A binder to this red algal (Rhodophyta) glutaredoxin faced a chemically mixed surface, where aromatic and aliphatic side chains lay among charges and exposed backbone. It had to cover the nonpolar groups without depriving the polar ones of partners.

Target sequence: MINNISNQDLKTLIDKHTIIVFMKGDKDLPRCGFSNTVIQILNRFNINYHTINVLENNNIRQRIKIYSTWPTIPQVYIKGEFIGGADIMMDLYQNHQLHEIIEKAINE

Starting nanobody: QVQLQESGGGLVQAGGSLRLSCTTSGFTISTYKLSWFRQAPGEEREFVGAIFPIAGATYYADSVKGRFTISRDNAKNTFYLQMNSLKTEDTAVYYCAARAARPTLEDIEKGLAYWGQGTQVTVSS

A model of the two together, with the target as the first chain:
Amino acid sequence: MINNISNQDLKTLIDKHTIIVFMKGDKDLPRCGFSNTVIQILNRFNINYHTINVLENNNIRQRIKIYSTWPTIPQVYIKGEFIGGADIMMDLYQNHQLHEIIEKAINE
Amino acid sequence: QVQLQESGGGLVQAGGSLRLSCTTSGFTISTYKLSWFRQAPGEEREFVGAIFPIAGATYYADSVKGRFTISRDNAKNTFYLQMNSLKTEDTAVYYCAARAARPTLEDIEKGLAYWGQGTQVTVSS
């Protein structure tokens, strides 16, 4: 079923999940190297996160780029805040900043 | 009501340092993503770096990584760009920008919400 998501529906979806990732593919089968990088990083934390496969819905794919003012996929949101894509997630992970961000988001 | 104003630009020798300030009013900077951009004449505006509200995480473009540092002072409603080891290719007008971390629907439709007027940085050899 194709979702015709409004901007309000997209904001509600993003705000509803502590961690949500817009990606190419699924958690079990990422369809690009950048999406795979994000998933591999997040899996190191043994946490629940939600994913949206943008290859299944071009409306969501286009709207999320406007929402973030960011032109590429994947896109990671934590507590409703756009954090970045694969490069930013890798930097935060390698610099040991990502653990603090996730811990703060989970605990409030 | 919302205003951003850059200051601290000027002429500096290559290898030198400069600190830019962005003084803000009309919002609480601790809940905003705060960014620096730059634009040289005849070129497209280039992302320099940002500081995020969540945990104060920072991110930099590859061209400035290791040389530039972003920080903020919430009590002064001001954030900074410390530029070290300056090169002639850093010559540009530098802009600060701010966007709410959790944007409203209006923010989504506008893109980045607020911009400063810019400050010139000129690096001479």

Every structure and effect on binding described here was predicted by computer, not measured. Residues are numbered sequentially along each chain, without an antibody scheme, and CDR1 to CDR3 are the nanobody's binding loops. Each mutant was made from and compared with the working design, the best nanobody so far.

## Mutant 1: positions 101 and 108

In CDR3, Ala101 to Lys accompanied Ile108 to Leu. Alanine had touched target Glu81, and isoleucine target Asn7 and Tyr67. The predicted consequence was preserved binding. Those contacts survived, and leucine also reached target Lys11. The nanobody shifted, trading some CDR2 contacts for hydrogen bonds from its CDR1 Lys33 to the backbone of target Ser68 and Thr69. The starting sequence remained the working design.

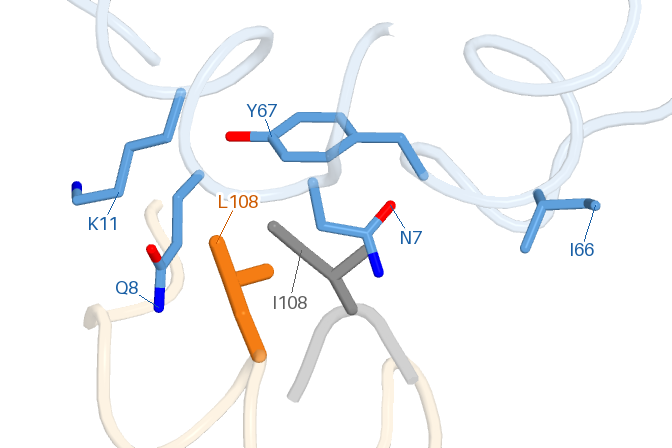
Ile108 to Leu (old side chain gray, new orange) with target Asn7, Lys11 and Tyr67 (blue). Here and below, any dashes link polar atoms that lie close in one sampled model; the description keeps to bonds found in a majority of the models.

## Mutant 2: positions 99 and 108

Arg99 to Lys was paired with Ile108 to Arg. Arg99, in CDR3, had hydrogen-bonded to target Thr69 and the backbone of Tyr67 and Ser68, while isoleucine lay against Tyr67. Modelled binding was far weaker than the working design's. No reliable complex emerged; lysine perhaps could not reproduce those bonds, or position 108 resisted a charge.

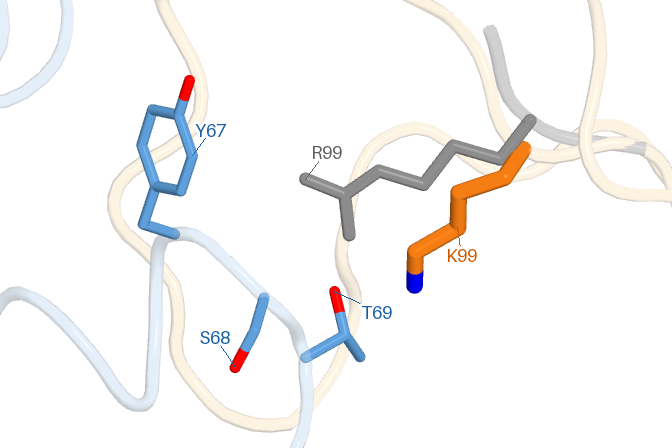
Arg99 to Lys, overlaid on the earlier pose, with target Tyr67, Ser68 and Thr69.

## Mutant 3: positions 101 and 109

Ala101 to Asn, beside target Glu81, came with Glu109 to Thr, where CDR3 had grazed target Asn7. The computed outcome was flat. Asparagine hydrogen-bonded to the backbone of target Phe82, but a shift again cost CDR2 contacts, possibly offsetting the gain.

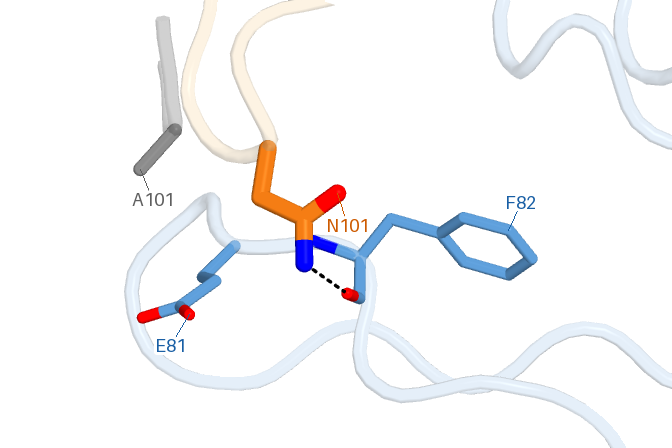
Ala101 to Asn with target Glu81 and Phe82.

## Mutant 4: position 101

Ala101 to Tyr placed an aromatic ring where a small residue had touched target Glu81. The predicted effect was strongly unfavorable. The complex could not be modelled with confidence, perhaps because the rigid ring lacked room.

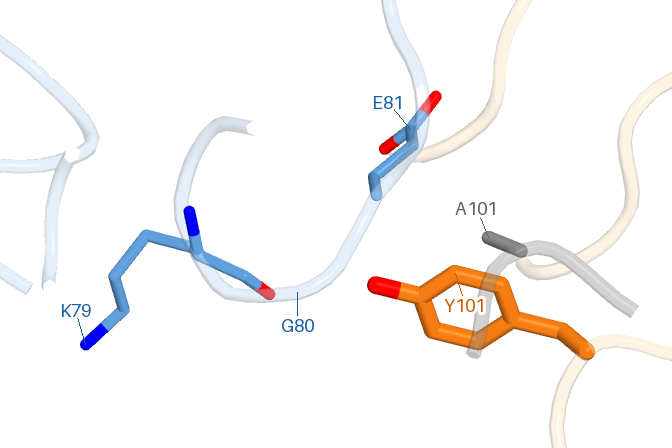
Ala101 to Tyr, overlaid on the earlier pose, with target Lys79, Gly80 and Glu81.

## Mutant 5: positions 59 and 103

Tyr59 to Asp in CDR2 and Pro103 to Glu in CDR3 replaced residues resting on target Ile88 and Tyr67, respectively. The pair was expected to be highly detrimental. Its placement was uncertain, but either carboxylate could have been costly to bury against a nonpolar surface.

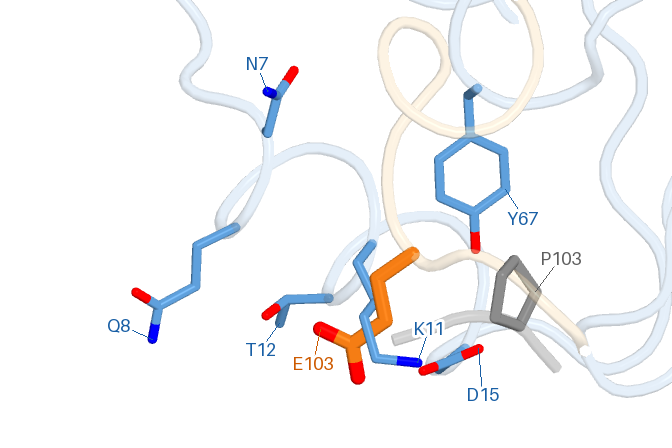
Pro103 to Glu, overlaid on the earlier pose, with target Lys11, Asp15 and Tyr67.

## Mutant 6: positions 99 and 102

Arg99 to His accompanied Arg102 to Ser. The first arginine had bonded to target residues 67 to 69, and the second had formed a salt bridge with target Asp15. Binding was preserved in the prediction. In a shifted pose, histidine kept hydrogen bonds to target Tyr67 and Thr69, and serine bonded to the backbone of target Gly80. The salt bridge therefore seemed replaceable.

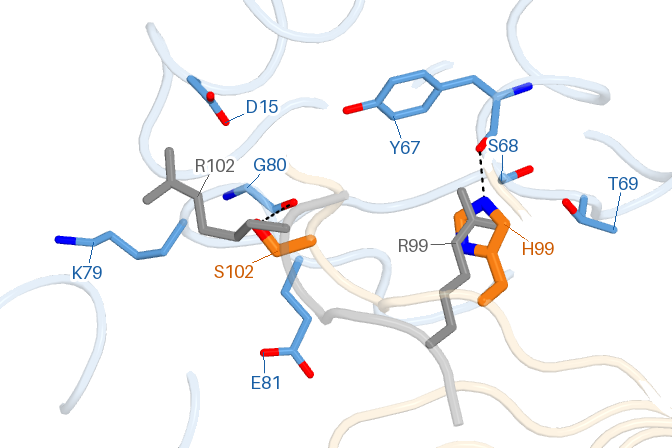
Arg99 to His and Arg102 to Ser with target Asp15, Tyr67, Thr69 and Gly80.

## Mutant 7: position 101

Ala101 to His altered the contact with target Glu81. Predicted binding was much weaker, with no dependable pose. Since lysine and asparagine had been tolerated, ring shape seemed a likelier obstacle than length.

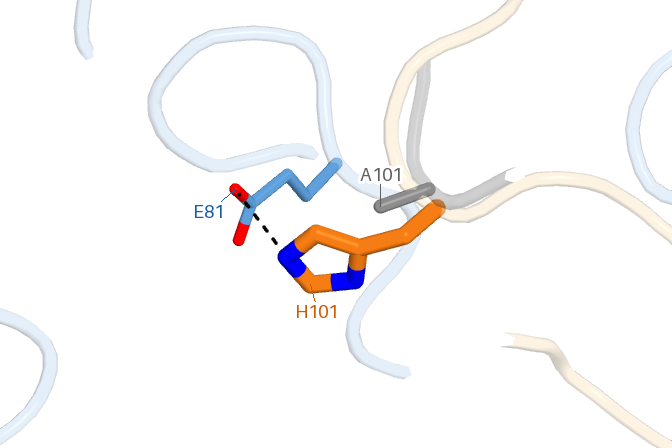
Ala101 to His with target Glu81.

## Mutant 8: position 99

Arg99 to Trp replaced the hydrogen-bond partner of target residues 67 to 69. The computed outcome was negative for binding. The new contacts were unresolved, but a bulky indole probably suited this polar stretch poorly.

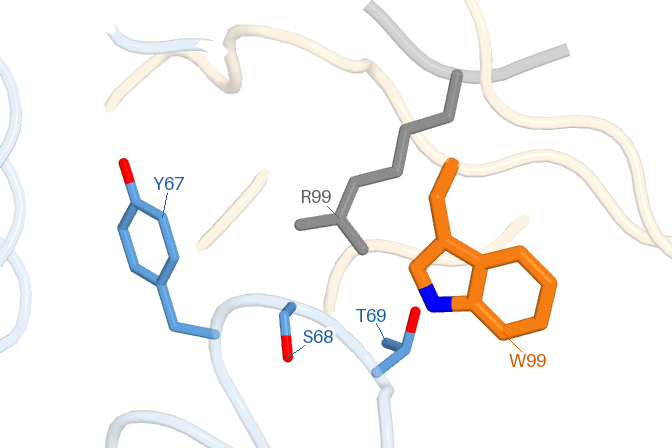
Arg99 to Trp with target Tyr67, Ser68 and Thr69.

## Mutant 9: positions 99 and 108

Arg99 to His and Ile108 to Met changed two neighbors of target Tyr67. The modelled effect was neutral. The pose shifted, and methionine lay against target Asn7 and Lys11. Histidine again bonded to target Tyr67 and Thr69, suggesting that a compact polar ring could stand in for arginine.

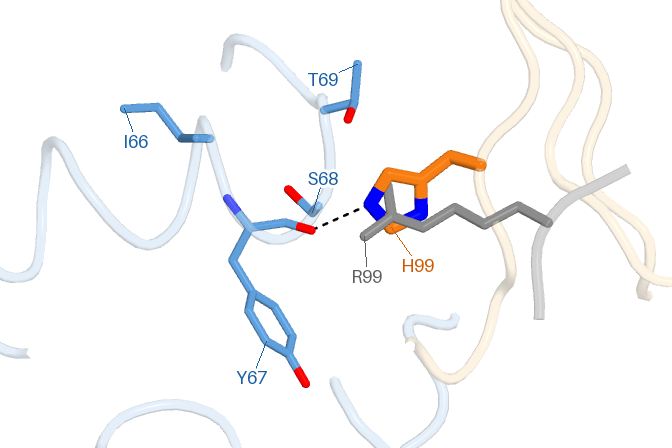
Arg99 to His with target Ile66, Tyr67, Ser68 and Thr69.

## Mutant 10: positions 102 and 105

Arg102 to Leu came with Leu105 to Ile. The old residues had contacted, respectively, target Asp15 and Gly80, and target Asn7 and Gln8. The pair was predicted to be severely detrimental. No trustworthy pose resulted; lost polarity at 102 or altered branching at 105 could have been responsible.

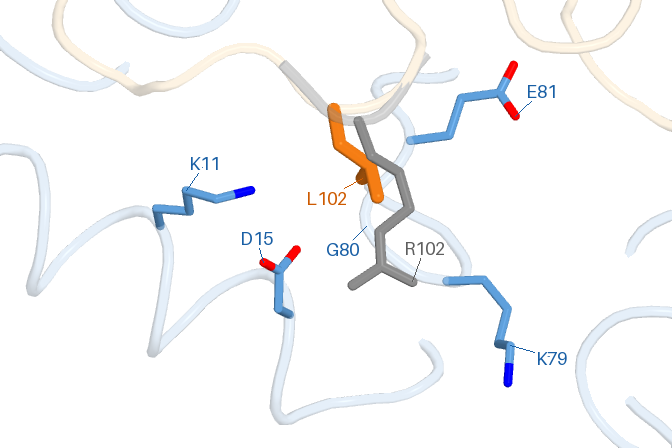
Arg102 to Leu, overlaid on the earlier pose, with target Lys11, Asp15 and Gly80.

## Mutant 11: position 103

Pro103 to Leu replaced a residue that rested on target Tyr67 and hydrogen-bonded through its backbone to target Lys11. The substitution strengthened predicted binding and entered the working design. Leucine kept both contacts, while a shift brought nanobody Lys33 to target Ser68, Thr69 and Phe82. Neutral mutants had shifted similarly, so these contacts alone did not explain the gain. Leucine may have covered the tyrosine better or freed the loop from proline's constraint.

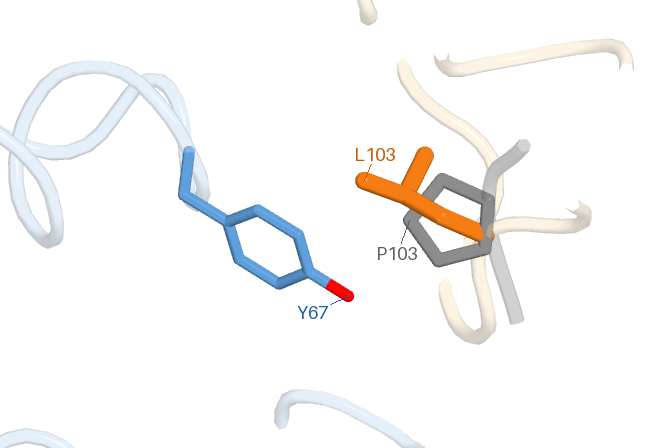
Pro103 to Leu with target Tyr67.

## Mutant 12: position 99

Arg99 to Phe replaced the side chain still bonded to the backbone of target Tyr67 and Ser68. Against the new working design, computed binding was far weaker. The pose was uncertain, but phenylalanine's side chain, unlike histidine's, cannot donate such hydrogen bonds, a likely cause.

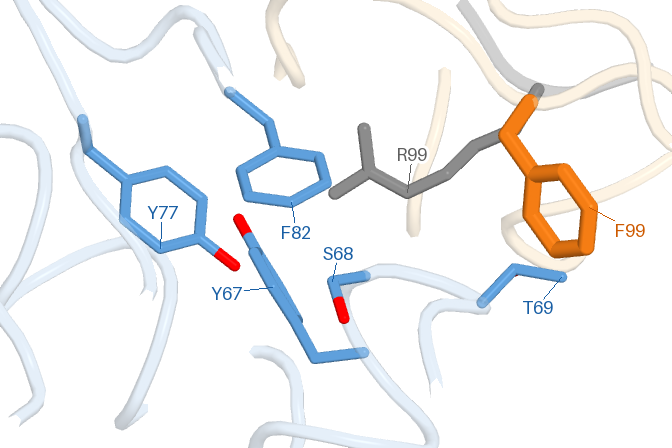
Arg99 to Phe, overlaid on the earlier pose, with target Tyr67, Ser68 and Thr69.

## Mutant 13: positions 52 and 54

Phe52 to Leu and Ile54 to Thr altered CDR2. Phenylalanine had covered target Trp70, residues 82 to 84 and Ile88; isoleucine had touched target Ile83, Leu92 and Ile101. The computed outcome was positive, and both substitutions were kept. Leucine retained target Trp70, Phe82 and Ile88, while threonine retained Leu92 and Ile101 and hydrogen-bonded to Glu81. Nanobody Lys33 also reached target Trp70. Smaller side chains may have seated the loop better, though their contributions could not be separated.

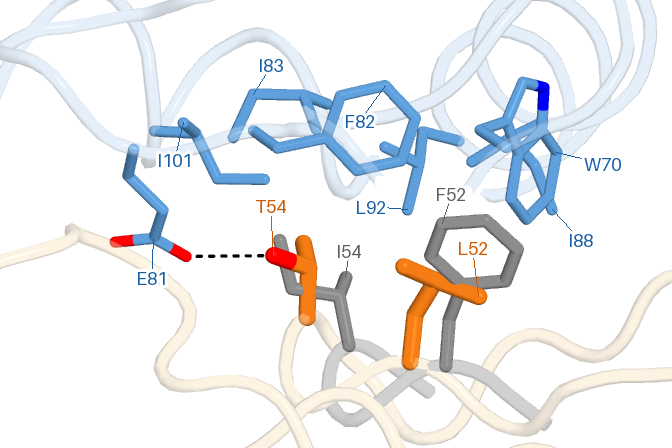
Phe52 to Leu and Ile54 to Thr with target Trp70, Glu81, Phe82 and Ile101.

## Mutant 14: positions 52 and 57

Leu52 to Ile accompanied Ala57 to Ser. Both old residues had touched target Ile88, and leucine also Trp70 and Phe82. The predicted effect was favorable, and the pair joined the working design. Isoleucine kept the two aromatic partners, serine stayed against target Ile88, and nanobody framework Phe47 regained a contact with target Trp70. Better packing around that tryptophan was a plausible reason.

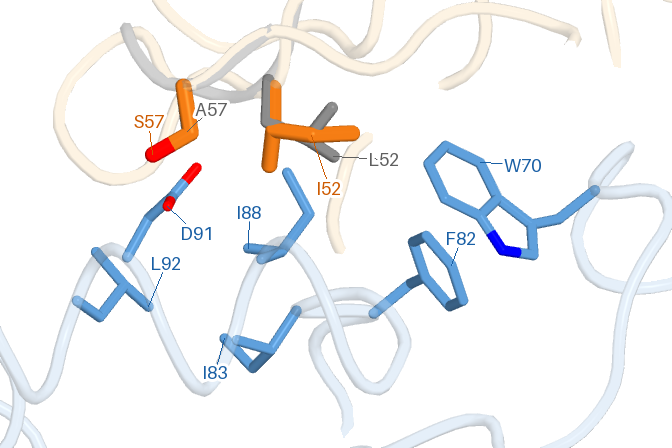
Leu52 to Ile and Ala57 to Ser with target Trp70, Phe82 and Ile88.

## Mutant 15: positions 58 and 59

Thr58 to Ala came with Tyr59 to Phe. Threonine had only brushed target Ile88, whereas tyrosine lay against target Trp70, Asp87 and Ile88. The pair was expected to harm binding. Nanobody residues 57 and 59 both lost target Ile88, suggesting that the threonine or the tyrosine hydroxyl had helped position CDR2.

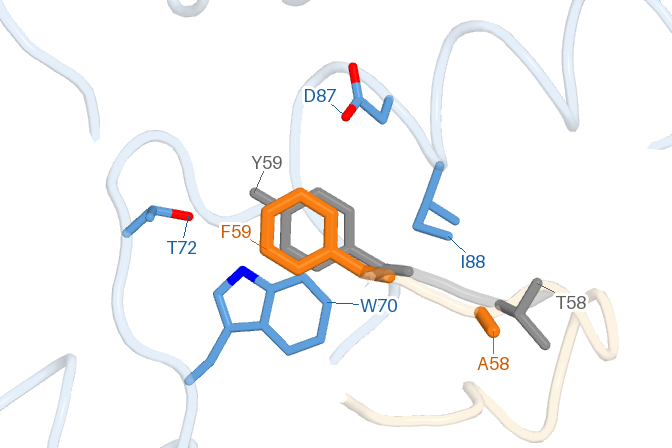
Tyr59 to Phe and Thr58 to Ala with target Trp70, Asp87 and Ile88.

## Mutant 16: positions 103 and 113

Leu103 to Phe and Ala113 to Leu enlarged CDR3 residues that had touched target Tyr67 and, marginally, Thr69. The predicted consequence was greatly weakened binding. Phenylalanine kept the old contacts, Leu113 met target Thr69, and nanobody Arg102 left target Glu81. These modest changes did not explain so large a loss, although crowding was possible.

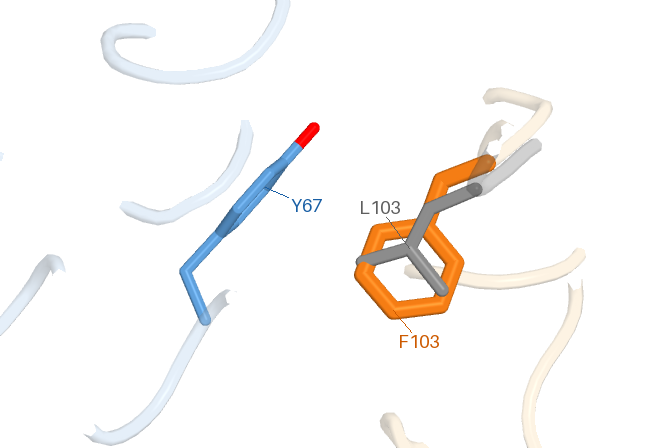
Leu103 to Phe with target Tyr67.

## Mutant 17: positions 101 and 112

Ala101 to Asp accompanied Leu112 to Met in CDR3. Alanine had touched target Glu81 and shared a backbone hydrogen bond with Phe82; leucine had contacted target Asn7 and Ile66. Modelled binding was far weaker. These contacts persisted and methionine added target Tyr67, but nanobody Phe47, Ile52 and Tyr59 each lost a partner. Repulsion between the aspartate and target Glu81 may have disturbed the interface.

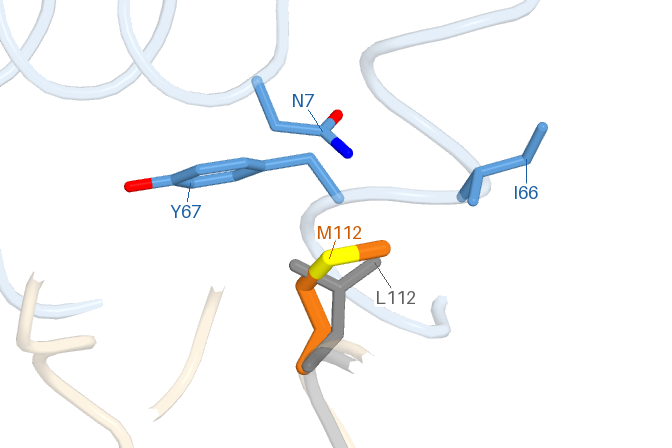
Leu112 to Met with target Asn7, Ile66 and Tyr67.

## What the predictions favored

Mutant 14 was best overall, with far better predicted binding than the start and a confidently modelled interface. It carried Phe52 to Ile, Ile54 to Thr, Ala57 to Ser and Pro103 to Leu.

Final nanobody: QVQLQESGGGLVQAGGSLRLSCTTSGFTISTYKLSWFRQAPGEEREFVGAIIPTAGSTYYADSVKGRFTISRDNAKNTFYLQMNSLKTEDTAVYYCAARAARLTLEDIEKGLAYWGQGTQVTVSS

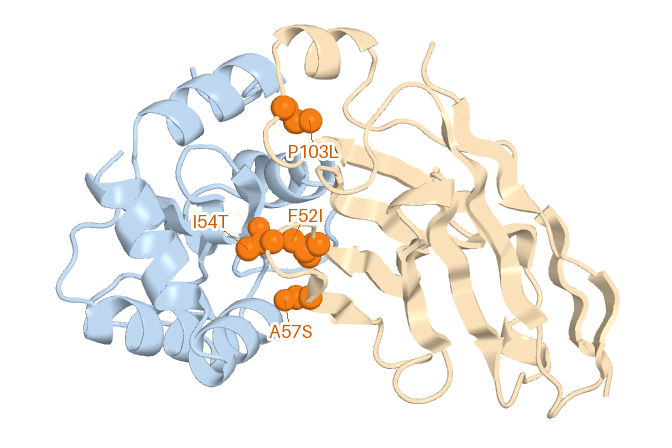
The final complex, target pale blue and nanobody pale orange, with substituted side chains as orange spheres.

The predictions favored covering target Trp70, Phe82 and Ile88 with an aliphatic residue at nanobody position 52, supported by Phe47 and Tyr59, with small hydroxyl-bearing residues at 54 and 57. Target Tyr67 was best served by leucine at 103, the only improvement traced to a single substitution. The target backbone from 67 to 69 called for polar donors, namely nanobody Lys33 and arginine or histidine at 99.

The clearest things to avoid were aromatic rings at nanobody position 101, where alanine sufficed, and hydrophobic aromatics at 99. Acidic residues at 59, 101 or 103, leucine at 102, phenylalanine at 103, lysine at 99 and arginine at 108 were also disfavored, though less certainly, because each came with a second substitution.